The target is an XRE-family helix-turn-helix transcriptional regulator from Streptosporangiaceae, and the sequence used here may be only one domain of it. Its binding site poses a mixed chemical problem. K17, R20, R21 and R23 on the target crowd one region with positive charge, yet L24 and I25 sit right beside them and offer a greasy surface. Further along, the target's Q30, E48 and R49 add polar and charged groups of both signs. A binder has to answer the charge without spoiling the greasy contacts.

The binder is a nanobody, which meets its target mainly through three loops, CDR1, CDR2 and CDR3. Every structure and every binding effect described here is computed, not measured. Residues are numbered sequentially along each chain as shown.

Target: MTTRQVVAPGRLNQNPKAVRRQRLIAGLSQKALAEKAGVSANHMCNIERGHRSASVEMLHRIATALECDIEGLLAE

Starting nanobody: QVQLVESGGGLVQAGGSLRLSCAASGRTFSIELMGWFRQAPGKEREFVAVVDWDDGSPDYAHSVKGRFTISRDNAKNTVYLQMNSLKPEDTAVYYCAVFPRDSTGRDYRYWGQGTQVTVSS

Predicted complex (target, then binder):
């Protein structure tokens, strides 16, 4: 019997609340940010909810799309 | 549907202080963020400050950190901006913004009409 575990990230690269805050400040929907950053809308949603860790490369693309510093998006 | 009423703008000398207020009214909605943006002549509207409606945590533009303080009164759906140590470059129209928690329409934020802040040297 094969069981697929859903493992919540023990440590996220991003601060999910900070990502959402910067997106709202920029005036972008999750879909618009996802398109601009080159990620799927579902992936963007999971990053903001903290269900998935964004790679550092992905956070750079998100920061560029938001026109903000990546440091503001990182986990503490 | 949502009305934002700003107050507290005016003319002040450099080094002075002003306190802006913005009250949200209208149909019932949940606020996620509320805050302030500004637009100087010939420039794009820029972020100034927001406050998280649940935990009161603020975020500030780098240019105003340490001089401006944002706060909220949840019972009145009101946000305040205390502006100290004002500089001529703070001269702008200040717009209140509210970010509803459930932003499913065209607009992900609502704007007030703006209040003029003029800082003379």
């Amino acid at each position: 019997m094969t069981t697929r575990q859903v493992v919540a990230p023990g440590r996220l690269n991003q601060n999910p609340k900070a990502v959402r805050r910067q997106r709202l400040i920029a005036g972008l929907s999750q879909k618009a940010l996802a398109e601009k950053a080159g990620v799927s809308a579902n992936h963007m949603c999971n990053i903001e909810r903290g269900h998935r860790s964004a790679s550092v490369e992905m956070l750079h693309r998100i920061a560029t799309a938001l026109e903000c510093d990546i440091e503001g998006l990182l986990a503490e | 549907q949502v009305q934002l009423v700003e107050s507290g703008g005016g003319l002040v000398q450099a080094g002075g202080s002003l306190r802006l207020s913005c009250a949200a009214s209208g149909r019932t909605f949940s606020i996620e963020l509320m805050g302030w943006f500004r637009q100087a002549p010939g420039k794009e509207r820029e972020f100034v400050a927001v406050v998280d409606w649940d935990d009161g945590s603020p975020d500030y533009a780098h240019s105003v950190k340490g001089r401006f303080t944002i706060s909220r009164d949840n019972a009145k759906n009101t946000v305040y901006l205390q502006m100290n140590s004002l500089k001529p470059e703070d001269t702008a129209v200040y717009y209140c913004a509210v970010f509803p928690r459930d932003s499913t329409g065209r607009d992900y934020r609502y704007w007030g009409q703006g209040t003029q802040v003029t800082v003379s040297s």

The first mutant is L33K/P58I/R109L. In the starting design, CDR1 residue L33 lies against the target's L24, while P58 in CDR2 makes slight contact with R21 and R109 in CDR3 grazes L24, I25 and G27. Under the L33K/P58I/R109L variant, interaction with the target is predicted to be strongly disfavoured, so the starting design remains the working design. The model gives no reliable placement for the new side chains. One plausible cost is lysine's charge replacing a greasy contact in a region already rich in positive charge, but the three substitutions can't be separated.

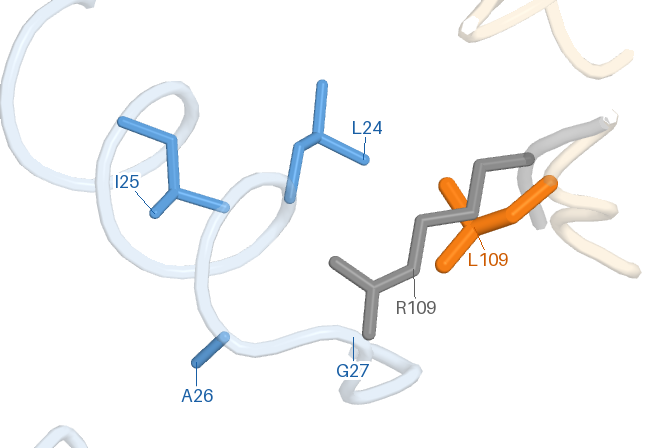
R109L laid onto the earlier design's pose, with the old side chain gray, the new one orange and target residues L24, I25, A26 and G27 blue. These views use one predicted model apiece and draw its polar contacts as dashes; some don't hold up in repeat predictions, and the text doesn't count them.

Next comes R101D, a full charge reversal in CDR3. The original arginine has no lasting contact with the target. The prediction for R101D is that it makes the binder bind the target no differently, and the working design is kept. The aspartate finds no lasting partner either, which fits the flat result. L33 does lose its packing against L24 in this model, apparently at little cost.

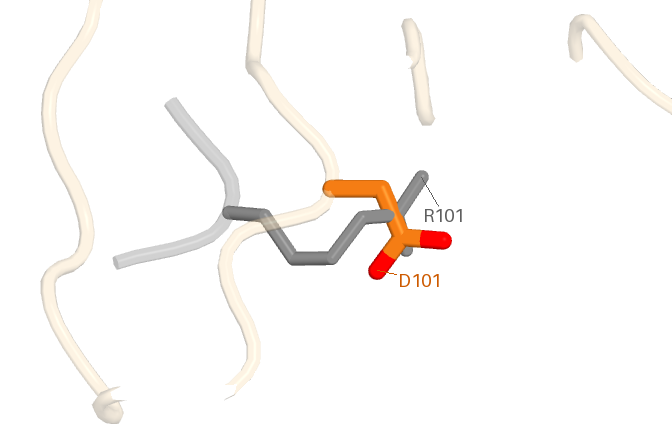
R101D, with the old side chain gray and the new one orange, and no target residue close enough to draw.

L33F returns to CDR1, where L33 of the working design touches the target's L24. This substitution likely makes the nanobody, relative to the working design, a tighter binder in the model, and it is carried forward. F33 now reaches K17 and R21 as well as L24. The binder also settles a little differently: E32 moves from R20 to K17, V50 gains contact with L24, and D54 forms a salt bridge with K17. A larger aromatic side chain probably covers more of this mixed surface.

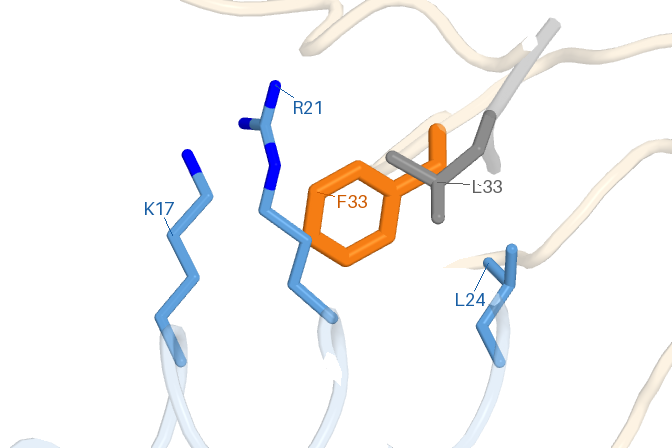
L33F beside target residues K17, R21 and L24.

The next mutant pairs V50I in CDR2 with S103Q in CDR3. V50 rests on the target's L24 and I25, and S103 only brushes R49. Incorporating V50I/S103Q is predicted to boost affinity, and both substitutions join the working design. I50 keeps the same two greasy neighbours, and Q103 still has only a light touch on R49. Isoleucine's extra bulk may fill the greasy contact better, though nothing here separates its effect from that of Q103.

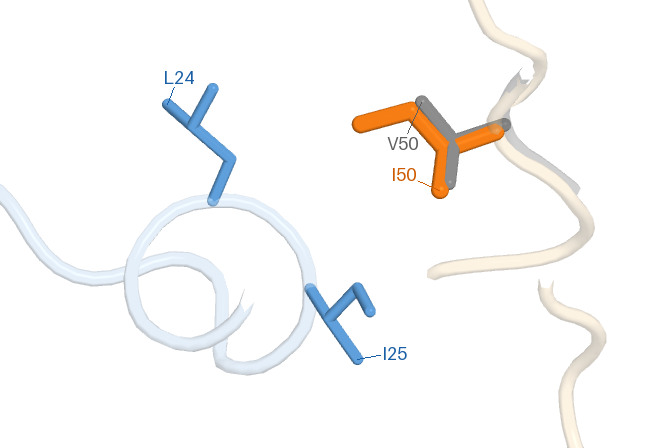
V50I beside target residues L24 and I25.

D54N removes a negative charge from CDR2, where D54 holds a salt bridge to the target's K17. Under the D54N variant, interaction with the target is predicted to be essentially unaffected, so the working design stands. N54 only grazes K17. Elsewhere, I50 loses L24, and the backbone hydrogen bonds from T104 to R49 and from G105 to Q30 disappear, while Q103's backbone gains one to R49. The lost salt bridge may matter little because other binder acids still sit near K17.

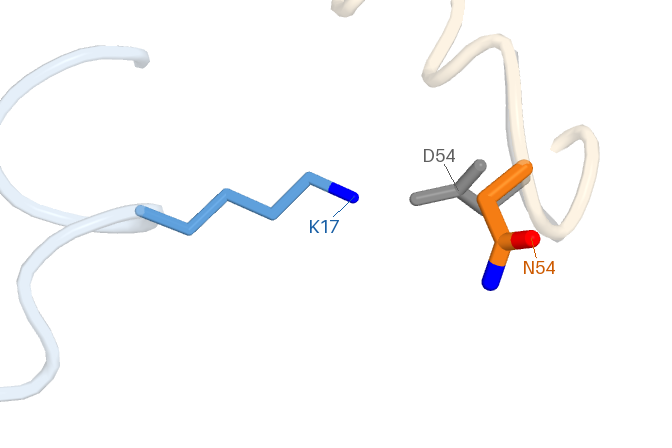
D54N beside target residue K17.

D54N/R109A keeps that asparagine and also trims R109, which packs on the target's L24 while its charge sits uncomfortably close to R23. The double substitution is predicted to make the binder bind the target worse, and it is set aside. A109 has no lasting contact, and N54 again only grazes K17. Since D54N alone is roughly neutral in the same design, the loss points towards R109A. Alanine relieves the clash of like charges, so that relief evidently doesn't pay for whatever else is lost.

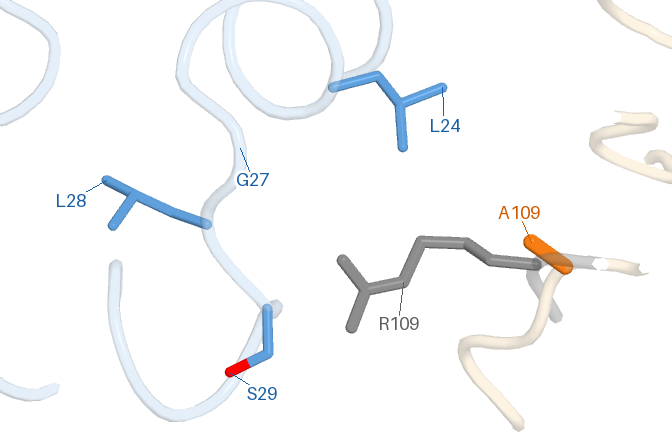
R109A beside target residues L24, G27, L28 and S29.

P58F/F99T changes two loops at once. P58 lightly touches the target's R21, and F99 in CDR3 packs on L24. Together the substitutions likely make the nanobody, relative to the working design, a looser binder by this prediction, and neither is kept. F58 does no more than P58 did, and T99 has only a faint contact with L24. F33 gains R20 and F37 gains L24, without rescuing the result. Threonine is smaller and more polar than phenylalanine, a likely handicap against leucine, but the pair isn't resolved.

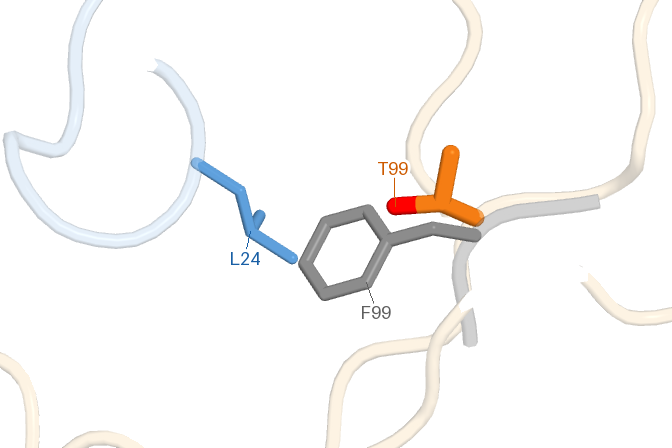
F99T beside target residue L24.

R109F tests the arginine position alone, this time with a large aromatic. R109 still packs on the target's L24 and sits near the like-charged R23. Incorporating R109F is predicted to reduce affinity, and the working design is unchanged. F109 finds no lasting contact. I50's packing on L24 and the backbone hydrogen bonds from T104 and G105 also vanish, but the same losses accompany the nearly neutral D54N. They are therefore a poor explanation on their own, and the contacts leave the cause open.

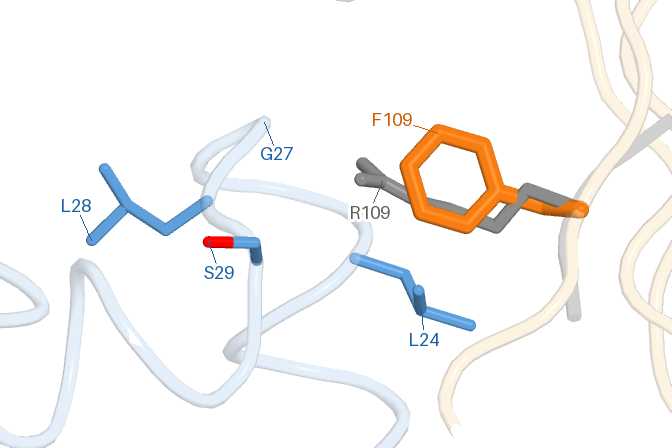
R109F beside target residues L24, G27, L28 and S29.

F99L/D107S stays in CDR3. F99 packs on the target's L24, while D107 makes a salt bridge with R23, packs on Q30 and hydrogen-bonds to Q30's backbone. Under the F99L/D107S variant, interaction with the target is predicted to be disfavoured, so both substitutions are dropped. L99 turns to R20 instead of L24, and S107 keeps only a backbone hydrogen bond to R23. F37 gains I25 and G27, and R109's side chain hydrogen-bonds to G27's backbone. Serine can't replace aspartate's charge, which may account for part of the loss.

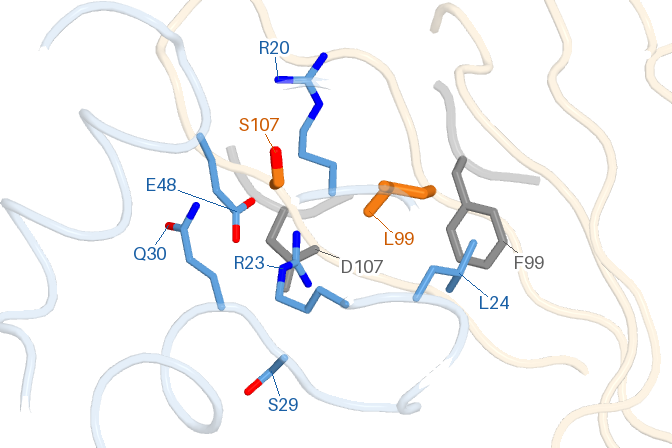
F99L and D107S beside target residues R20, R23, L24, S29, Q30 and E48.

S30G/D54N/Y108P touches all three loops. Neither S30 nor Y108 has a lasting target contact, and D54 holds its salt bridge to K17. The triple substitution is predicted to make the binder bind the target better, and all three changes are carried forward. P108's backbone now hydrogen-bonds to R20, P58's to R21, and those of D102 and Q103 to R49. The backbone bonds from T104 and G105 are lost, and R101 no longer crowds K17. D54N alone was about neutral, so the gain probably involves S30G, Y108P or the combination. Proline's rigidity may help hold the loop, though this isn't isolated.

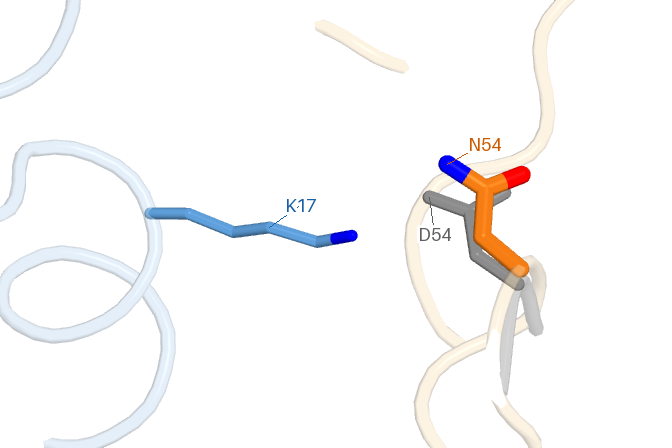
D54N beside target residue K17.

R109Y revisits the arginine in this new setting, where R109's one notable feature is its closeness to the like-charged R23. The tyrosine substitution likely makes the nanobody, relative to the working design, a much looser binder in the model, and it is rejected. Y109 actually packs on the target's L24, so greasy contact there can't be all this position needs. Backbone hydrogen bonds from P58 to R21, P100 to R20 and D102 to R49 are gone, which suggests that the bulky ring disturbs its surroundings.

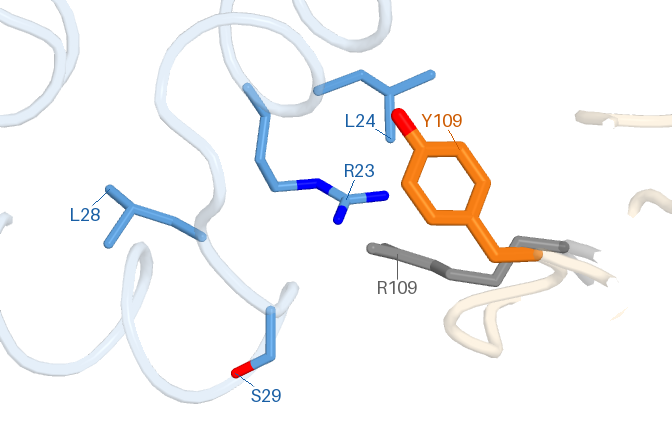
R109Y beside target residues R23, L24, L28 and S29.

D52E/D102E/D107P alters three acids. D52 in CDR2 bridges the target's K17 and R21. D102 packs on R49 and hydrogen-bonds to it through its backbone. D107 bridges R20 and R23 and packs on Q30, despite the nearby negative charge of E48. Incorporating D52E/D102E/D107P is predicted to reduce affinity sharply, and the working design stays. E52 keeps K17 but loses R21, E102 bridges R20 instead of holding R49, and P107 packs on S29. S57's hydrogen bonds to R21 also vanish. Proline has no charge to offer the arginines, one likely cost among several.

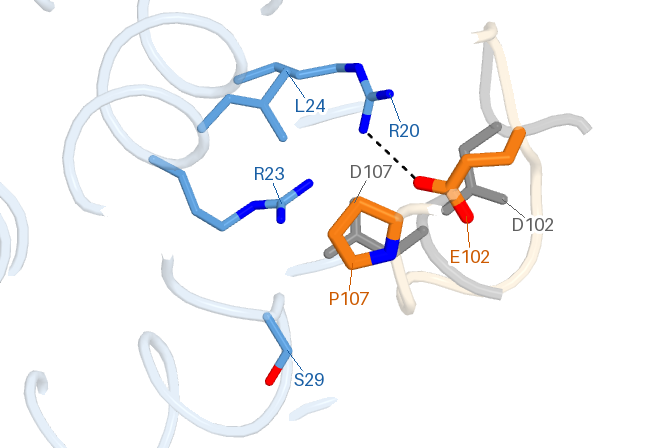
D102E and D107P, with the old binder laid onto the new pose, beside target residues R20, R23, L24 and S29.

D59F/F99W puts larger aromatics at two positions. D59 in CDR2 bridges the target's R21 and packs on I25, and F99 packs on L24. Under the D59F/F99W variant, interaction with the target is predicted to be strongly disfavoured, so neither change survives. F59 lies against R21 without a charge to pair with it, and W99 keeps L24. D52's bridge and S57's hydrogen bonds to R21 are lost too. Removing an acid beside an arginine is a plausible part of the cost, but the tryptophan may contribute.

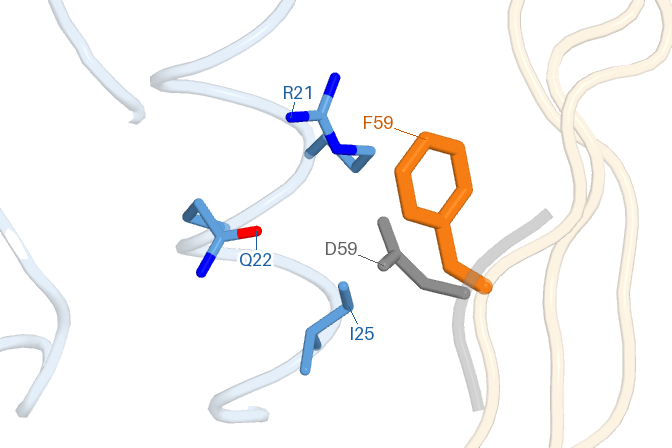
D59F beside target residues R21, Q22 and I25.

S57T/G105M/D107N mixes small and large changes. S57 hydrogen-bonds to the target's R21 through both side chain and backbone, G105 lightly touches Q30, C45 and R49, and D107 bridges R20 and R23. The triple substitution is predicted to make the binder bind the target far worse, and it isn't kept. T57 loses its lasting contacts, M105 packs on A41 and C45, and N107 only grazes R23. Asparagine resembles aspartate in size but is neutral, so lost charge pairing is a reasonable suspect, with the other two changes still in play.

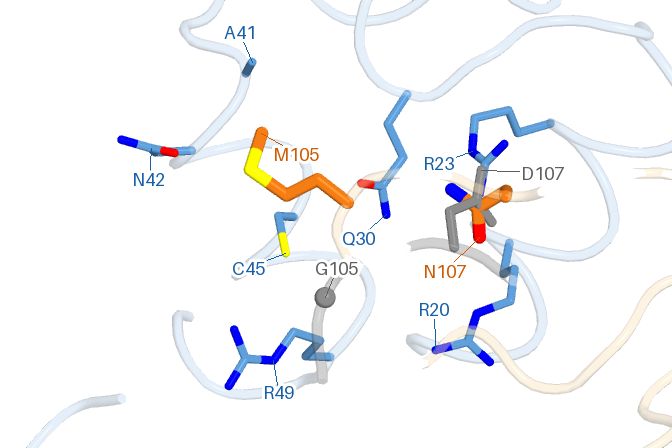
G105M and D107N beside target residues R20, R23, Q30, A41, N42, C45 and R49.

F99M/D102Q again pairs two CDR3 positions. F99 packs on the target's L24, and D102 both packs on R49 and bonds to it through its backbone. Together they likely make the nanobody, relative to the working design, a looser binder by this prediction, and the working design holds. M99 touches R20 and L24, whereas Q102 has no lasting contact. D107 loses its bridge to R20. Greasy contact at 99 persists, so the lost hold on R49 may matter more, though the pair can't settle it.

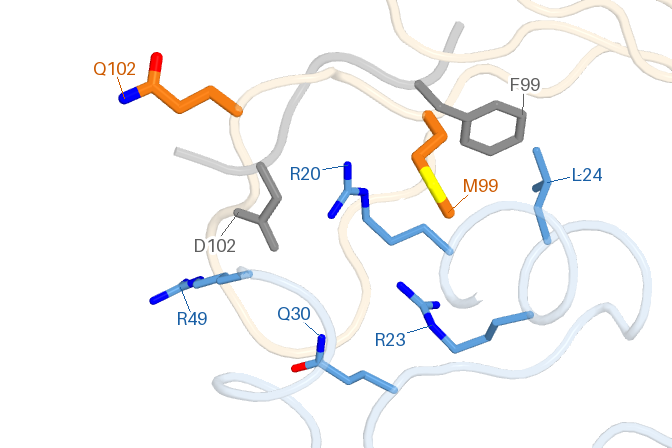
F99M and D102Q beside target residues R20, R23, L24, Q30 and R49.

D102G/D107G strips two acidic side chains from CDR3, one resting on the target's R49 and the other bridging R20 and R23. Incorporating D102G/D107G is predicted to reduce affinity severely, so both acids stay. Neither glycine has a lasting contact, and the binder shifts on the target. E32 swaps K17 for R20, and D52 loses its bridge to R21. Losing two negative charges beside a basic surface is the simplest explanation, but it doesn't divide the blame.

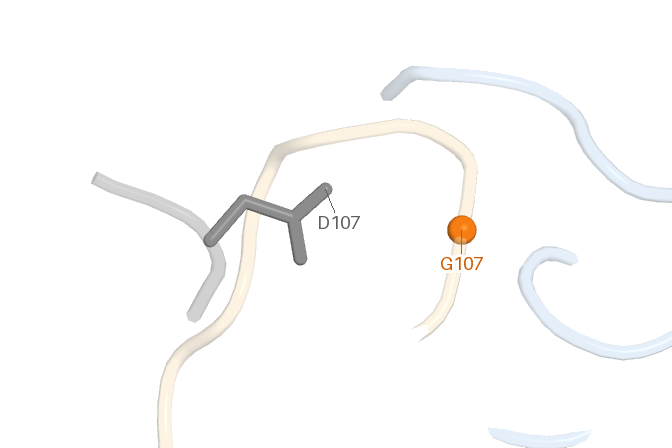
D107G, with the old binder laid onto the new pose and no target residue close enough to draw.

D102L tests the first of those acids alone. D102 packs on the target's R49 and hydrogen-bonds to it through its backbone. Under the D102L variant, interaction with the target is predicted to be disfavoured, and the aspartate is retained. L102 packs on R20, E48 and R49, so it has plenty of contact. But a greasy side chain among charged groups is a poor match, and backbone hydrogen bonds from S57, P58 and Q103 are lost.

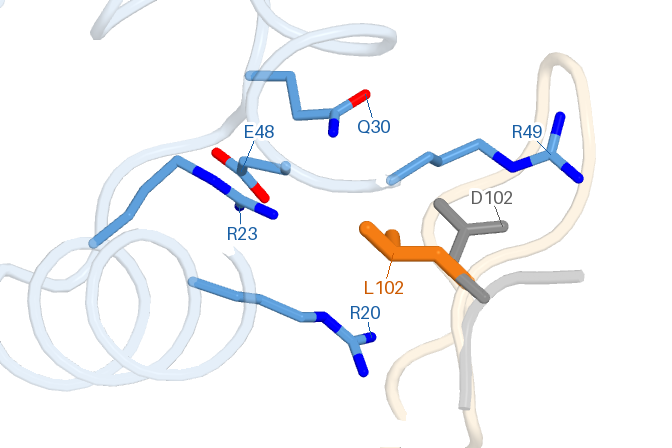
D102L beside target residues R20, R23, Q30, E48 and R49.

D107L does the same for the second acid, which bridges the target's R20 and R23. The substitution is predicted to make the binder bind the target far worse, and it is turned down. L107 packs on L24, G27 and L28, and the whole binder shifts, costing D52 its bridge to R21. Here the change stands alone: new greasy contacts don't appear to compensate for losing a negative charge between two arginines.

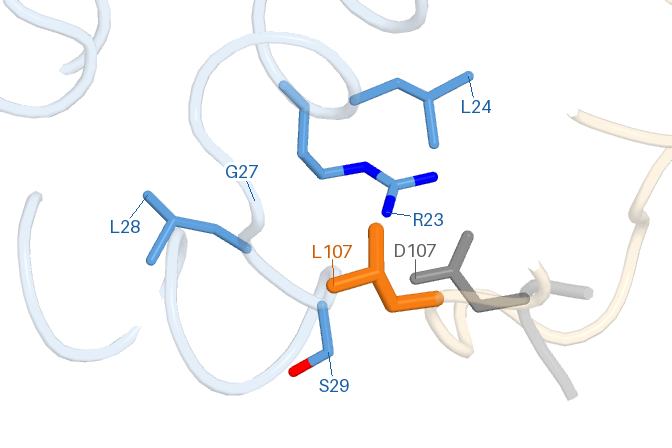
D107L, with the old binder laid onto the new pose, beside target residues R23, L24, G27, L28 and S29.

The best design overall is therefore the one that took on S30G/D54N/Y108P, on top of L33F and V50I/S103Q. It is predicted to bind far better than the starting nanobody.

Final nanobody: QVQLVESGGGLVQAGGSLRLSCAASGRTFGIEFMGWFRQAPGKEREFVAIVDWNDGSPDYAHSVKGRFTISRDNAKNTVYLQMNSLKPEDTAVYYCAVFPRDQTGRDPRYWGQGTQVTVSS

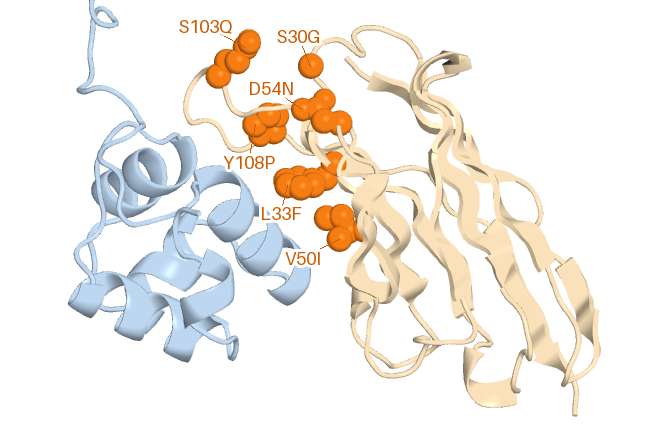
The whole final complex, with the target pale blue, the binder pale orange and the side chains that differ from the start shown as orange spheres.

What the predictions favor is a binder that keeps acids facing the target's basic patch and greasy side chains facing L24 and I25. D107 is the clearest case: leucine alone is costly there, and every neutral replacement tried in combination also fares worse. D102 should probably stay aspartate too, since leucine alone weakens the prediction. D52 and D59 look valuable for pairing with R21, but they were changed only alongside other residues. Not every acid matters equally, as D54N is nearly neutral.

For the greasy part, a large aromatic suits position 33, while isoleucine at 50 is a reasonable choice whose benefit isn't isolated. Phenylalanine at 99 is the safest option, because threonine, leucine, methionine and tryptophan all appear in weaker mutants, though never alone. R109 is worth keeping even though its contacts don't explain why: phenylalanine and tyrosine each do worse there alone, and alanine appears to as well. S57 and the CDR3 backbone supply hydrogen bonds to the target's arginines, so changes nearby deserve caution. Above all, avoid trading a well-placed acid for greasy contact, and don't judge a substitution by its number of new neighbours.